Scientist: A glutamate stands out among the hydrophobic side chains on a helix of our target, beta-hydroxyacyl-ACP dehydratase from an Acidobacteriota bacterium. The target sequence is: MPAEIMIVEAMAQFAGGLVFESRGFFTGIDRCEVLRAVEPGDVVTIHVELEAEFGGTFRFSGSGSIDGVDVVRGRFYLSSAQA

The starting design, a 94-residue minibinder, is: RLPFFSSDDEKADLVAEYIEALLSNEEFTKFNFAQLFKRNGLPDIEFVGRELELNDDGSVDITYIFEDKDGNEYEGTYRWEFNDDGELEVTVLD

Modelled complex:
Amino acid sequence: MPAEIMIVEAMAQFAGGLVFESRGFFTGIDRCEVLRAVEPGDVVTIHVELEAEFGGTFRFSGSGSIDGVDVVRGRFYLSSAQA
Amino acid sequence: RLPFFSSDDEKADLVAEYIEALLSNEEFTKFNFAQLFKRNGLPDIEFVGRELELNDDGSVDITYIFEDKDGNEYEGTYRWEFNDDGELEVTVLD
């Protein structure tokens, strides 16, 4: 399985913890860029930033980096499942 | 940012529980993986479960379990932890 997919999921899980007390879902993915392959043994540092909020939907940018160099970048939207 | 702790053992336990809470929503996980797989040319792969192991040092190992249309299972194990600067680190284990 491509580890890059799990890194983007980690961004989403982490971002959801910042804005929801309980639950959120991806409502969209604008960008998902894999800059370098992620391999077993790699340690990826996750950063996310809230860019906008509108009507219970939150837009984030996120990055995963290895040794300070971005290897994955994303922009995604999270919403409560209980809209 | 982590809450105040009175010992290293209490800090590790609370950090691991926080990570476990982030990873506990299987409906969120299933939905997210479905969109991610579709976008990455793997529309026939489905998330079917996960296993968590909370470690004494405050990290959590998560094993994701996937299945293809033919019933073949695939697993991936990842370690979640916060570093000394408070940043989330995910290690690809296998």

How do they meet?

Colleague: Every structure and outcome here comes from a computational prediction, not a measurement. The binder's second helix lies across that glutamate, target Glu9, and the strand around target Phe26. Its fourth strand pairs with the backbone of target Val44 and Ile46. Each step makes replacements in the best binder so far, the template.

Scientist: Do alanine in place of Leu36 and aspartate in place of Leu88 make it stick better?

Colleague: No, predicted binding is far worse. Leu36 rests against target Ile5, Val8, Glu9, Phe26 and Ile29, a patch alanine hardly reaches. Asp88 keeps the backbone hydrogen bond to target Ile46 but loses the packing there and puts a charge beside target Phe14. Either loss of hydrophobic contact could be responsible.

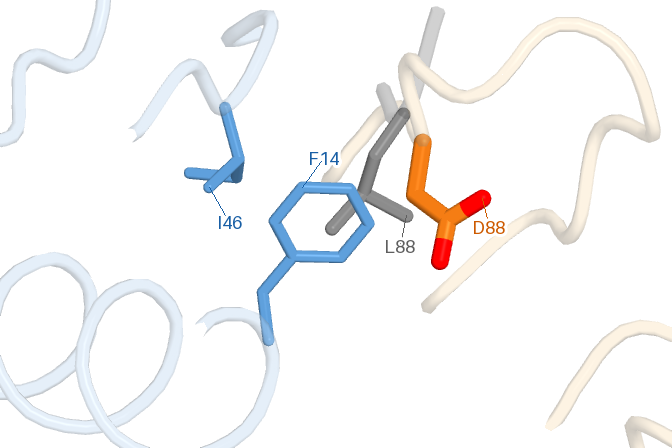
Aspartate in place of Leu88 beside target Phe14 and Ile46, with the old side chain gray, the new one orange and target residues blue. Each close-up shows one of several predicted models, with close polar atoms joined by dashes; the text counts only contacts that most of the models share.

Scientist: Is the binder stronger or weaker with tyrosine in place of Arg39 and serine in place of Glu87?

Colleague: Weaker, as modelled. Tyr39 trades a hydrogen bond to the backbone of target Ile29 for one to Asp30, and adds packing on target Arg31 and Cys32. The short Ser87 loses the hydrogen bond to target His47. Their separate effects are unknown.

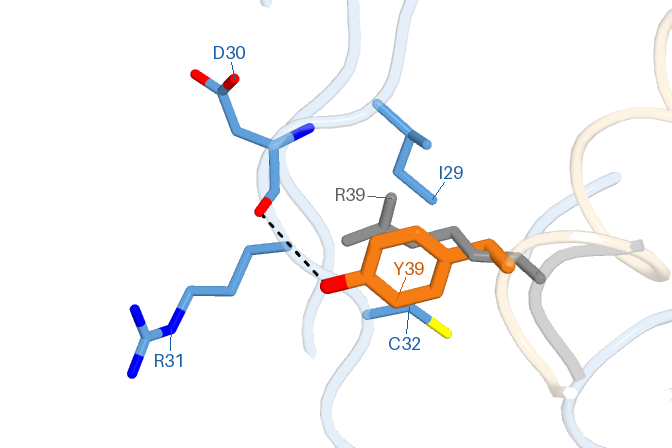
Tyrosine in place of Arg39, with target Ile29, Asp30, Arg31 and Cys32.

Scientist: Evaluate methionine in place of Phe28.

Colleague: It probably matches the template in predicted binding. Methionine still lies against target Gly24 and Phe25, though it leaves Gln13, so an aromatic ring seems dispensable here.

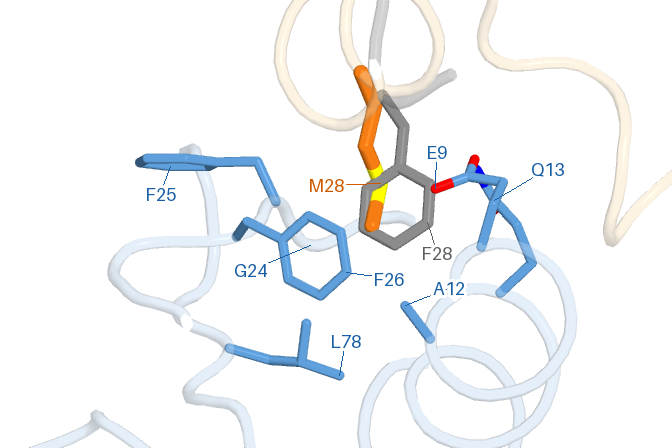
Methionine in place of Phe28, near target Gln13, Gly24 and Phe25.

Scientist: Is binding preserved with isoleucine in place of Phe31 and tryptophan in place of Thr91?

Colleague: Yes, essentially preserved in the prediction. Ile31 loses contact with target Phe25, while Trp91, for all its bulk, just meets target Val43 as threonine does.

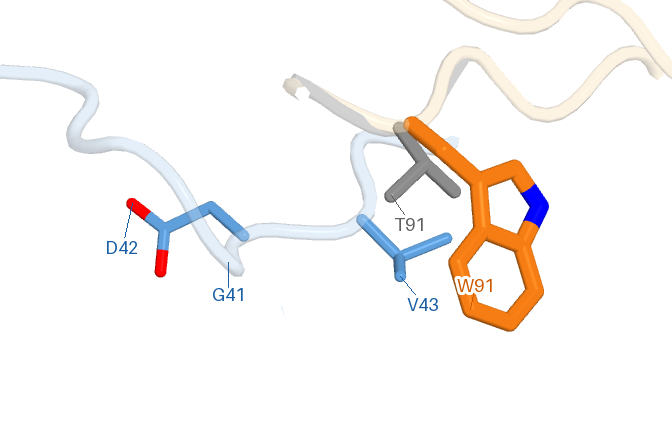
Tryptophan in place of Thr91, with target Gly41, Asp42 and Val43.

Scientist: Do histidine in place of Asn32 and aspartate in place of Glu87 improve binding?

Colleague: No, computed binding stays roughly where it is. His32 keeps a hydrogen bond to target Glu9 and exchanges another, to the target's Phe26 backbone, for one to Thr27. Asp87 no longer reaches target His47, which suggests that bond is not essential.

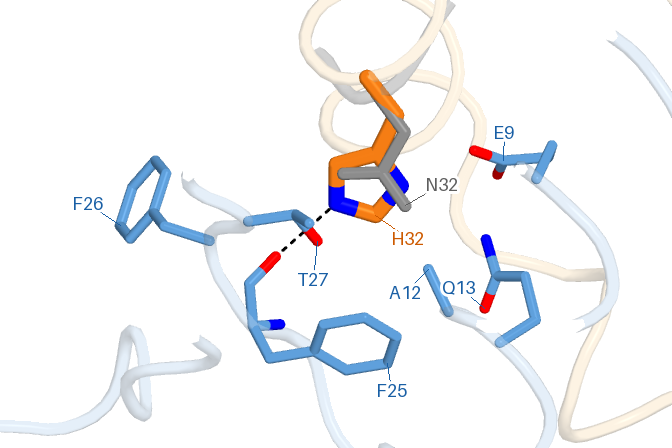
Histidine in place of Asn32, near target Glu9, Phe26 and Thr27.

Scientist: Stronger or weaker with isoleucine in place of Leu42 and glutamate in place of Phe82?

Colleague: Far weaker, by prediction. Ile42 keeps target Pro2 and adds Ile5, but Glu82 gives up the contact with target Phe14. Hydrogen bonds to target Gln13 and His47 also disappear elsewhere. Exchanging an aromatic partner for a charge is the likelier cause, though it isn't isolated.

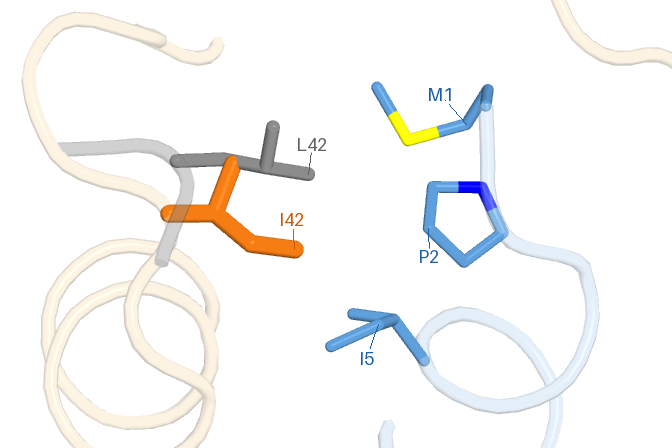
Isoleucine in place of Leu42, with target Met1, Pro2 and Ile5.

Scientist: How do leucine in place of Ile45 and isoleucine in place of Val90 compare with the template?

Colleague: They are expected to match it. The larger Ile90 reaches beyond target Ile7 to Met6, Ala10 and Ile46, while Leu45 loses target Met1. Other packing on target Met1 and Met6 falls away, so gains and losses may cancel.

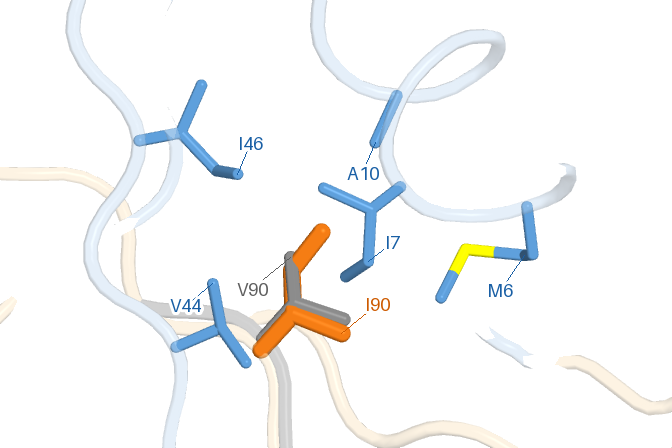
Isoleucine in place of Val90, among target Met6, Ile7, Ala10 and Ile46.

Scientist: Does binding survive alanine in place of Asn32 and phenylalanine in place of Gln35?

Colleague: It is predicted to improve, and both enter the template. The old side chains each hydrogen-bond to the backbone of target Phe26. Now Ala32 nestles against that residue, Phe35 covers target Phe26, Thr27 and Gly28, and binder Tyr64 gains a hydrogen bond to target Glu9. Nonpolar packing may pay better because polar groups must shed water to bind, but neither replacement can be credited alone.

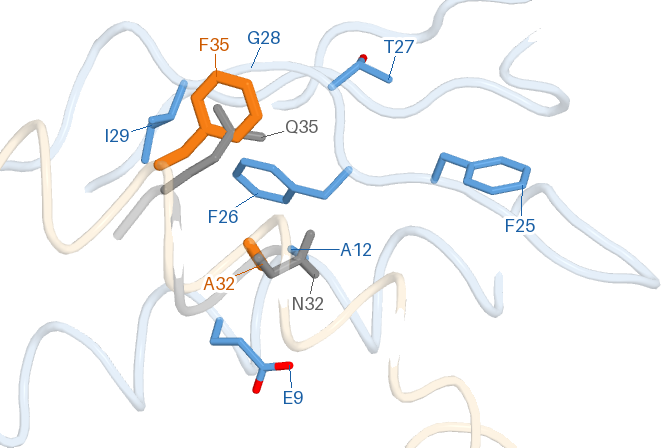
Alanine in place of Asn32 and phenylalanine in place of Gln35, near target Glu9, Phe26, Thr27 and Gly28.

Scientist: Does it stick better with alanine in place of Tyr78 and glutamine in place of Glu89?

Colleague: No, modelled binding hardly moves. Ala78 loses the ring's contact with target Met6, while Gln89 adds a hydrogen bond to target Thr45, possibly compensating.

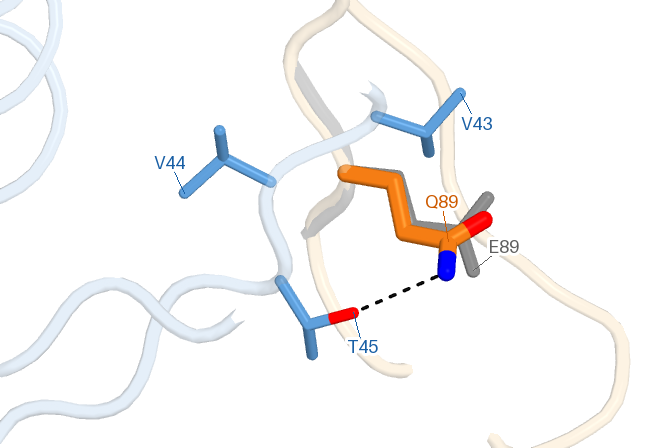
Glutamine in place of Glu89, with target Val43, Val44 and Thr45.

Scientist: Is a variant with leucine in place of Phe37 and glutamate in place of Leu88 stronger or weaker?

Colleague: Much weaker, as computed. Leu37 keeps target Ile5 but loses Met1. Glu88 retains the contacts with target Phe14 and Ile46, yet burying a carboxylate against such greasy residues is costly. Both steps with an acid at binder position 88 fare very badly, which points toward the charge.

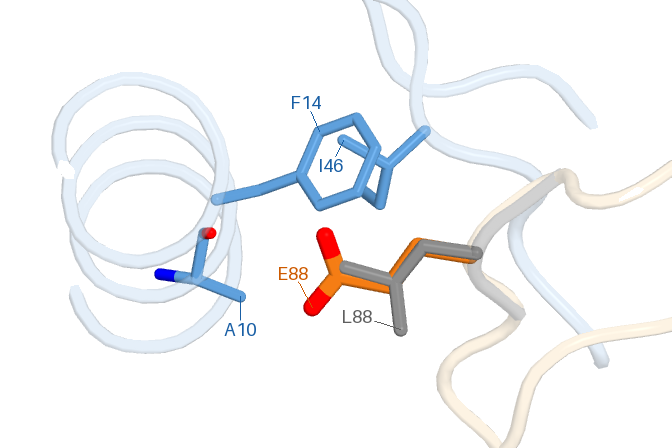
Glutamate in place of Leu88, with target Ala10, Phe14 and Ile46.

Scientist: Assess leucine in place of Phe66 with asparagine in place of Val90.

Colleague: The pair is predicted to underperform the template. Leu66 holds target Met1 but loses Met6. Asn90 preserves the strand pairing with target Val44 while setting a polar amide against target Ile7 and Ile46, plausibly a poor match.

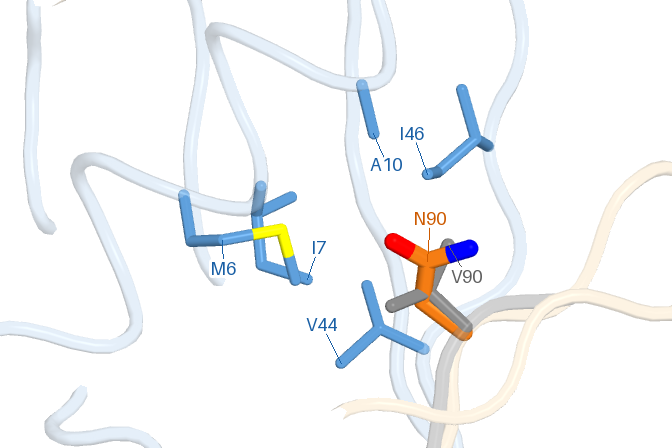
Asparagine in place of Val90, near target Ile7, Val44 and Ile46.

Scientist: Is binding retained with methionine in place of Leu42 and aspartate in place of Glu89?

Colleague: Yes, it is essentially unchanged in the model. Met42 still sits on target Pro2, and Asp89 stays on target Val43 while hydrogen-bonding to Thr45. Again that extra bond comes with no evident gain.

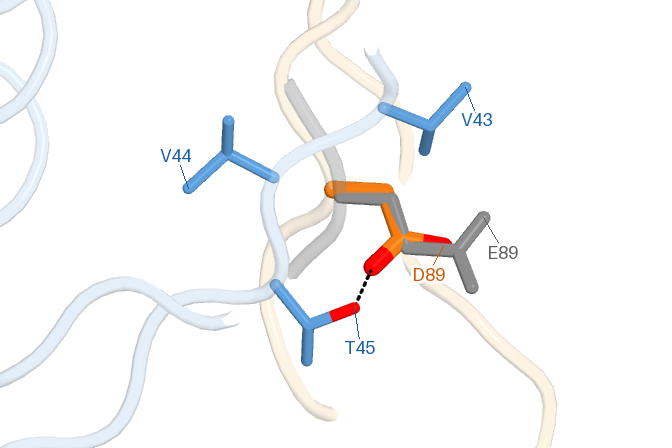
Aspartate in place of Glu89, with target Val43, Val44 and Thr45.

Scientist: Do alanine in place of Leu22 and tryptophan in place of Phe28 tighten binding?

Colleague: No, they are predicted to make it far worse. Binder position 22 only grazes the target either way. Trp28 loses target Gly24 and Phe26, and neighboring binder Thr29 loses its hydrogen bond to target Glu9. The larger ring may fit poorly, or alanine may weaken the binder's own packing.

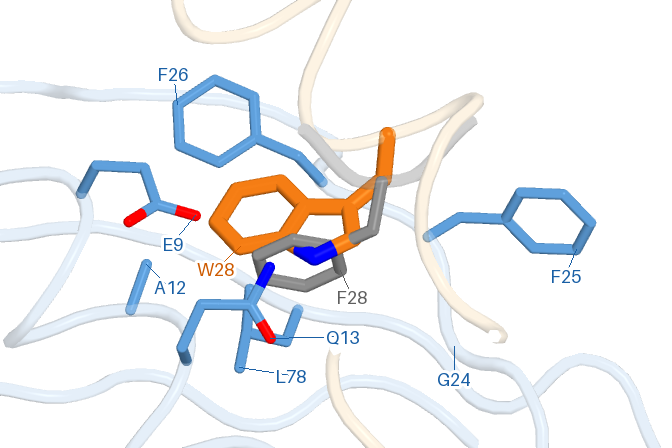
Tryptophan in place of Phe28, near target Glu9, Gly24, Phe25 and Phe26.

Scientist: Stronger or weaker with serine in place of Phe35 and leucine in place of Phe66?

Colleague: Neither, the prediction is about on par. Ser35 gives up the packing on target Phe26, Thr27 and Gly28, and Leu66 again loses target Met6. The contacts don't explain this tolerance. It suggests Phe35 is not essential, and that Asn90 is the likelier problem in the earlier pairing with Leu66.

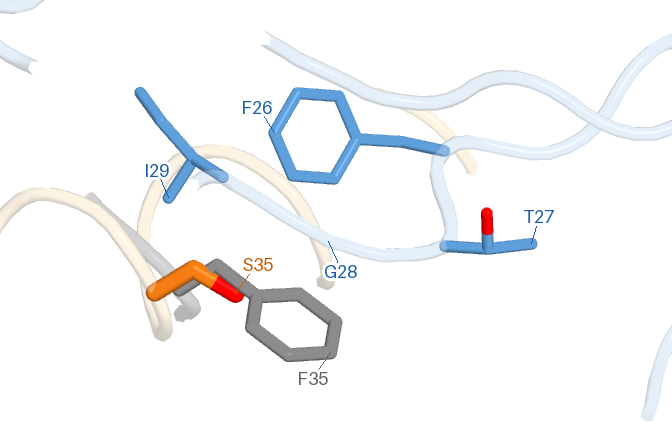
Serine in place of Phe35, with target Phe26, Thr27, Gly28 and Ile29.

Scientist: How does glutamate in place of Asn25 affect the binder?

Colleague: It is expected to fall below the template. Asn25 only brushes target Gln13, Arg23 and Gly24, whereas glutamate forms a salt bridge with target Arg23. That looks favorable, so the contacts leave the decline unexplained.

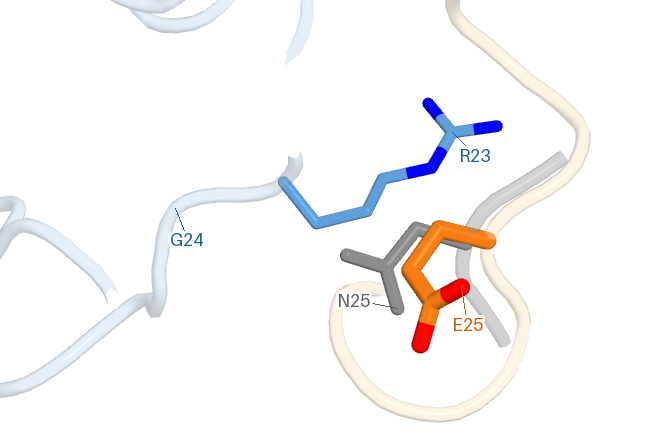
Glutamate in place of Asn25, with target Arg23 and Gly24.

Scientist: Is binding preserved with tyrosine in place of Phe28 and methionine in place of Phe35?

Colleague: No, predicted binding is reduced. Both keep their packing partners, and Tyr28 adds a hydrogen bond to the backbone of target Ala12. Since position 35 appears to tolerate even serine, I suspect the cost of burying tyrosine's hydroxyl.

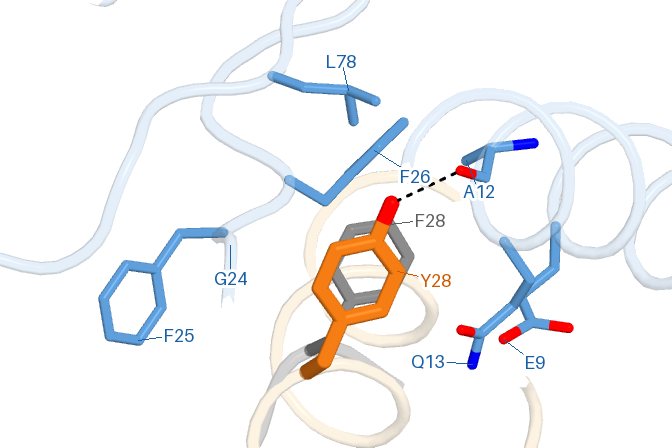
Tyrosine in place of Phe28, near target Ala12, Gln13 and Phe25.

Scientist: Do glycine in place of Phe31 and leucine in place of Phe37 make it stick better?

Colleague: Yes, modelled binding improves, and both join the template. Position 31 only skims target Phe26 before and after, and Leu37 keeps target Ile5 while losing Met1. Elsewhere, binder Leu22 and Glu27 gain hydrogen bonds to target Gln13 and Gln82 respectively, and binder Phe35 reaches target Ile29. Less bulk may let the helix settle differently. Leu37's presence here also strengthens the earlier case against Glu88.

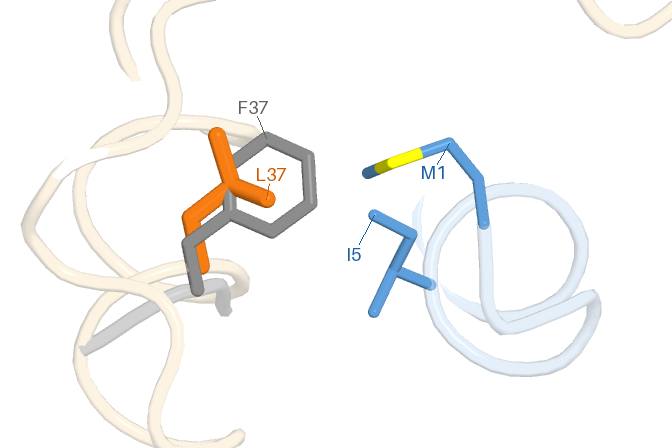
Leucine in place of Phe37, with target Met1 and Ile5.

Scientist: Is the binder stronger or weaker with serine in place of Thr29?

Colleague: Neither, it is computed to be about level. Serine keeps the hydrogen bonds to target Glu9 and Gln13, so threonine's extra methyl seems to matter little.

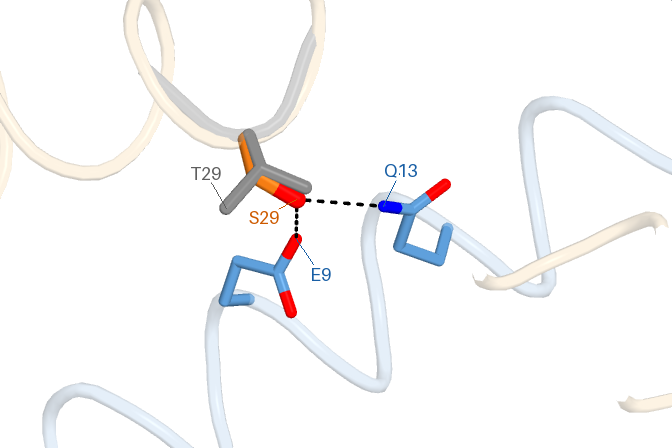
Serine in place of Thr29, with target Glu9 and Gln13.

Scientist: Evaluate isoleucine in place of Phe28.

Colleague: It probably outperforms the template in predicted binding, and is carried forward. Ile28 keeps target Ala12, Gln13, Gly24 and Phe25, and exchanges target Phe26 and Leu78 for Phe20. Binder Asn25 gains hydrogen bonds to target Gln13 and Gly24. A compact, branched side chain may let that neighboring loop sit closer.

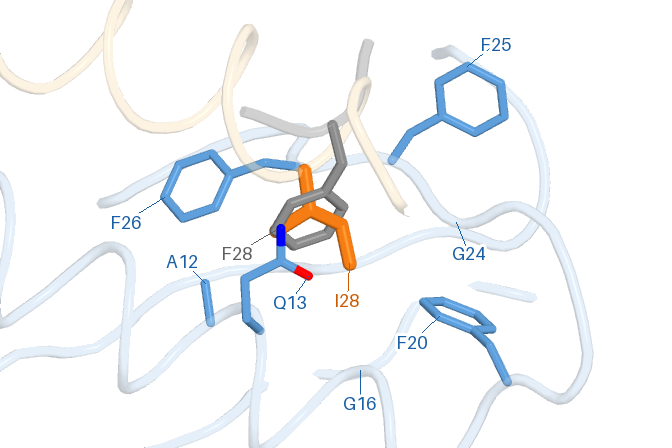
Isoleucine in place of Phe28, among target Ala12, Gln13, Phe20, Gly24 and Phe25.

Scientist: Which design is best overall?

Colleague: The one carrying Ile28, Gly31, Ala32, Phe35 and Leu37. It is predicted to bind far better than the start, with a confidently modelled interface. Its sequence is: RLPFFSSDDEKADLVAEYIEALLSNEEITKGAFAFLLKRNGLPDIEFVGRELELNDDGSVDITYIFEDKDGNEYEGTYRWEFNDDGELEVTVLD

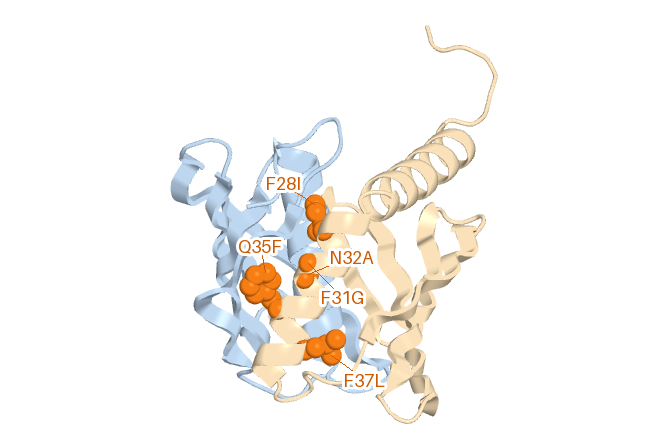
The whole final complex, with the target pale blue, the binder pale orange and side chains that differ from the start as orange spheres.

Scientist: So what does this target want from a binder?

Colleague: The predictions favor two largely hydrophobic contact regions. On the binder's second helix, position 28 does best with compact, nonpolar isoleucine against target Ala12, Phe20 and Phe25. Threonine or serine at 29 supplies a hydroxyl for target Glu9 and Gln13, while Leu36 covers target Ile5 and Val8. Ala32 with Phe35, and Gly31 with Leu37, are favored as pairs, although position 35 has some latitude.

On the binder's strands, they favor backbone pairing with target Val44 and Ile46, supported by Phe82 and Leu88 against target Phe14, and valine or isoleucine at 90 against target Ile7. Binder positions 89 and 91 appear permissive.

Judging mostly from paired replacements, the predictions discourage acids at binder positions 25, 82 and 88, a polar amide at 90, alanine at 36, and tryptophan or tyrosine at 28. They tend to favor well-fitted nonpolar surfaces over an extra hydrogen bond or salt bridge for its own sake.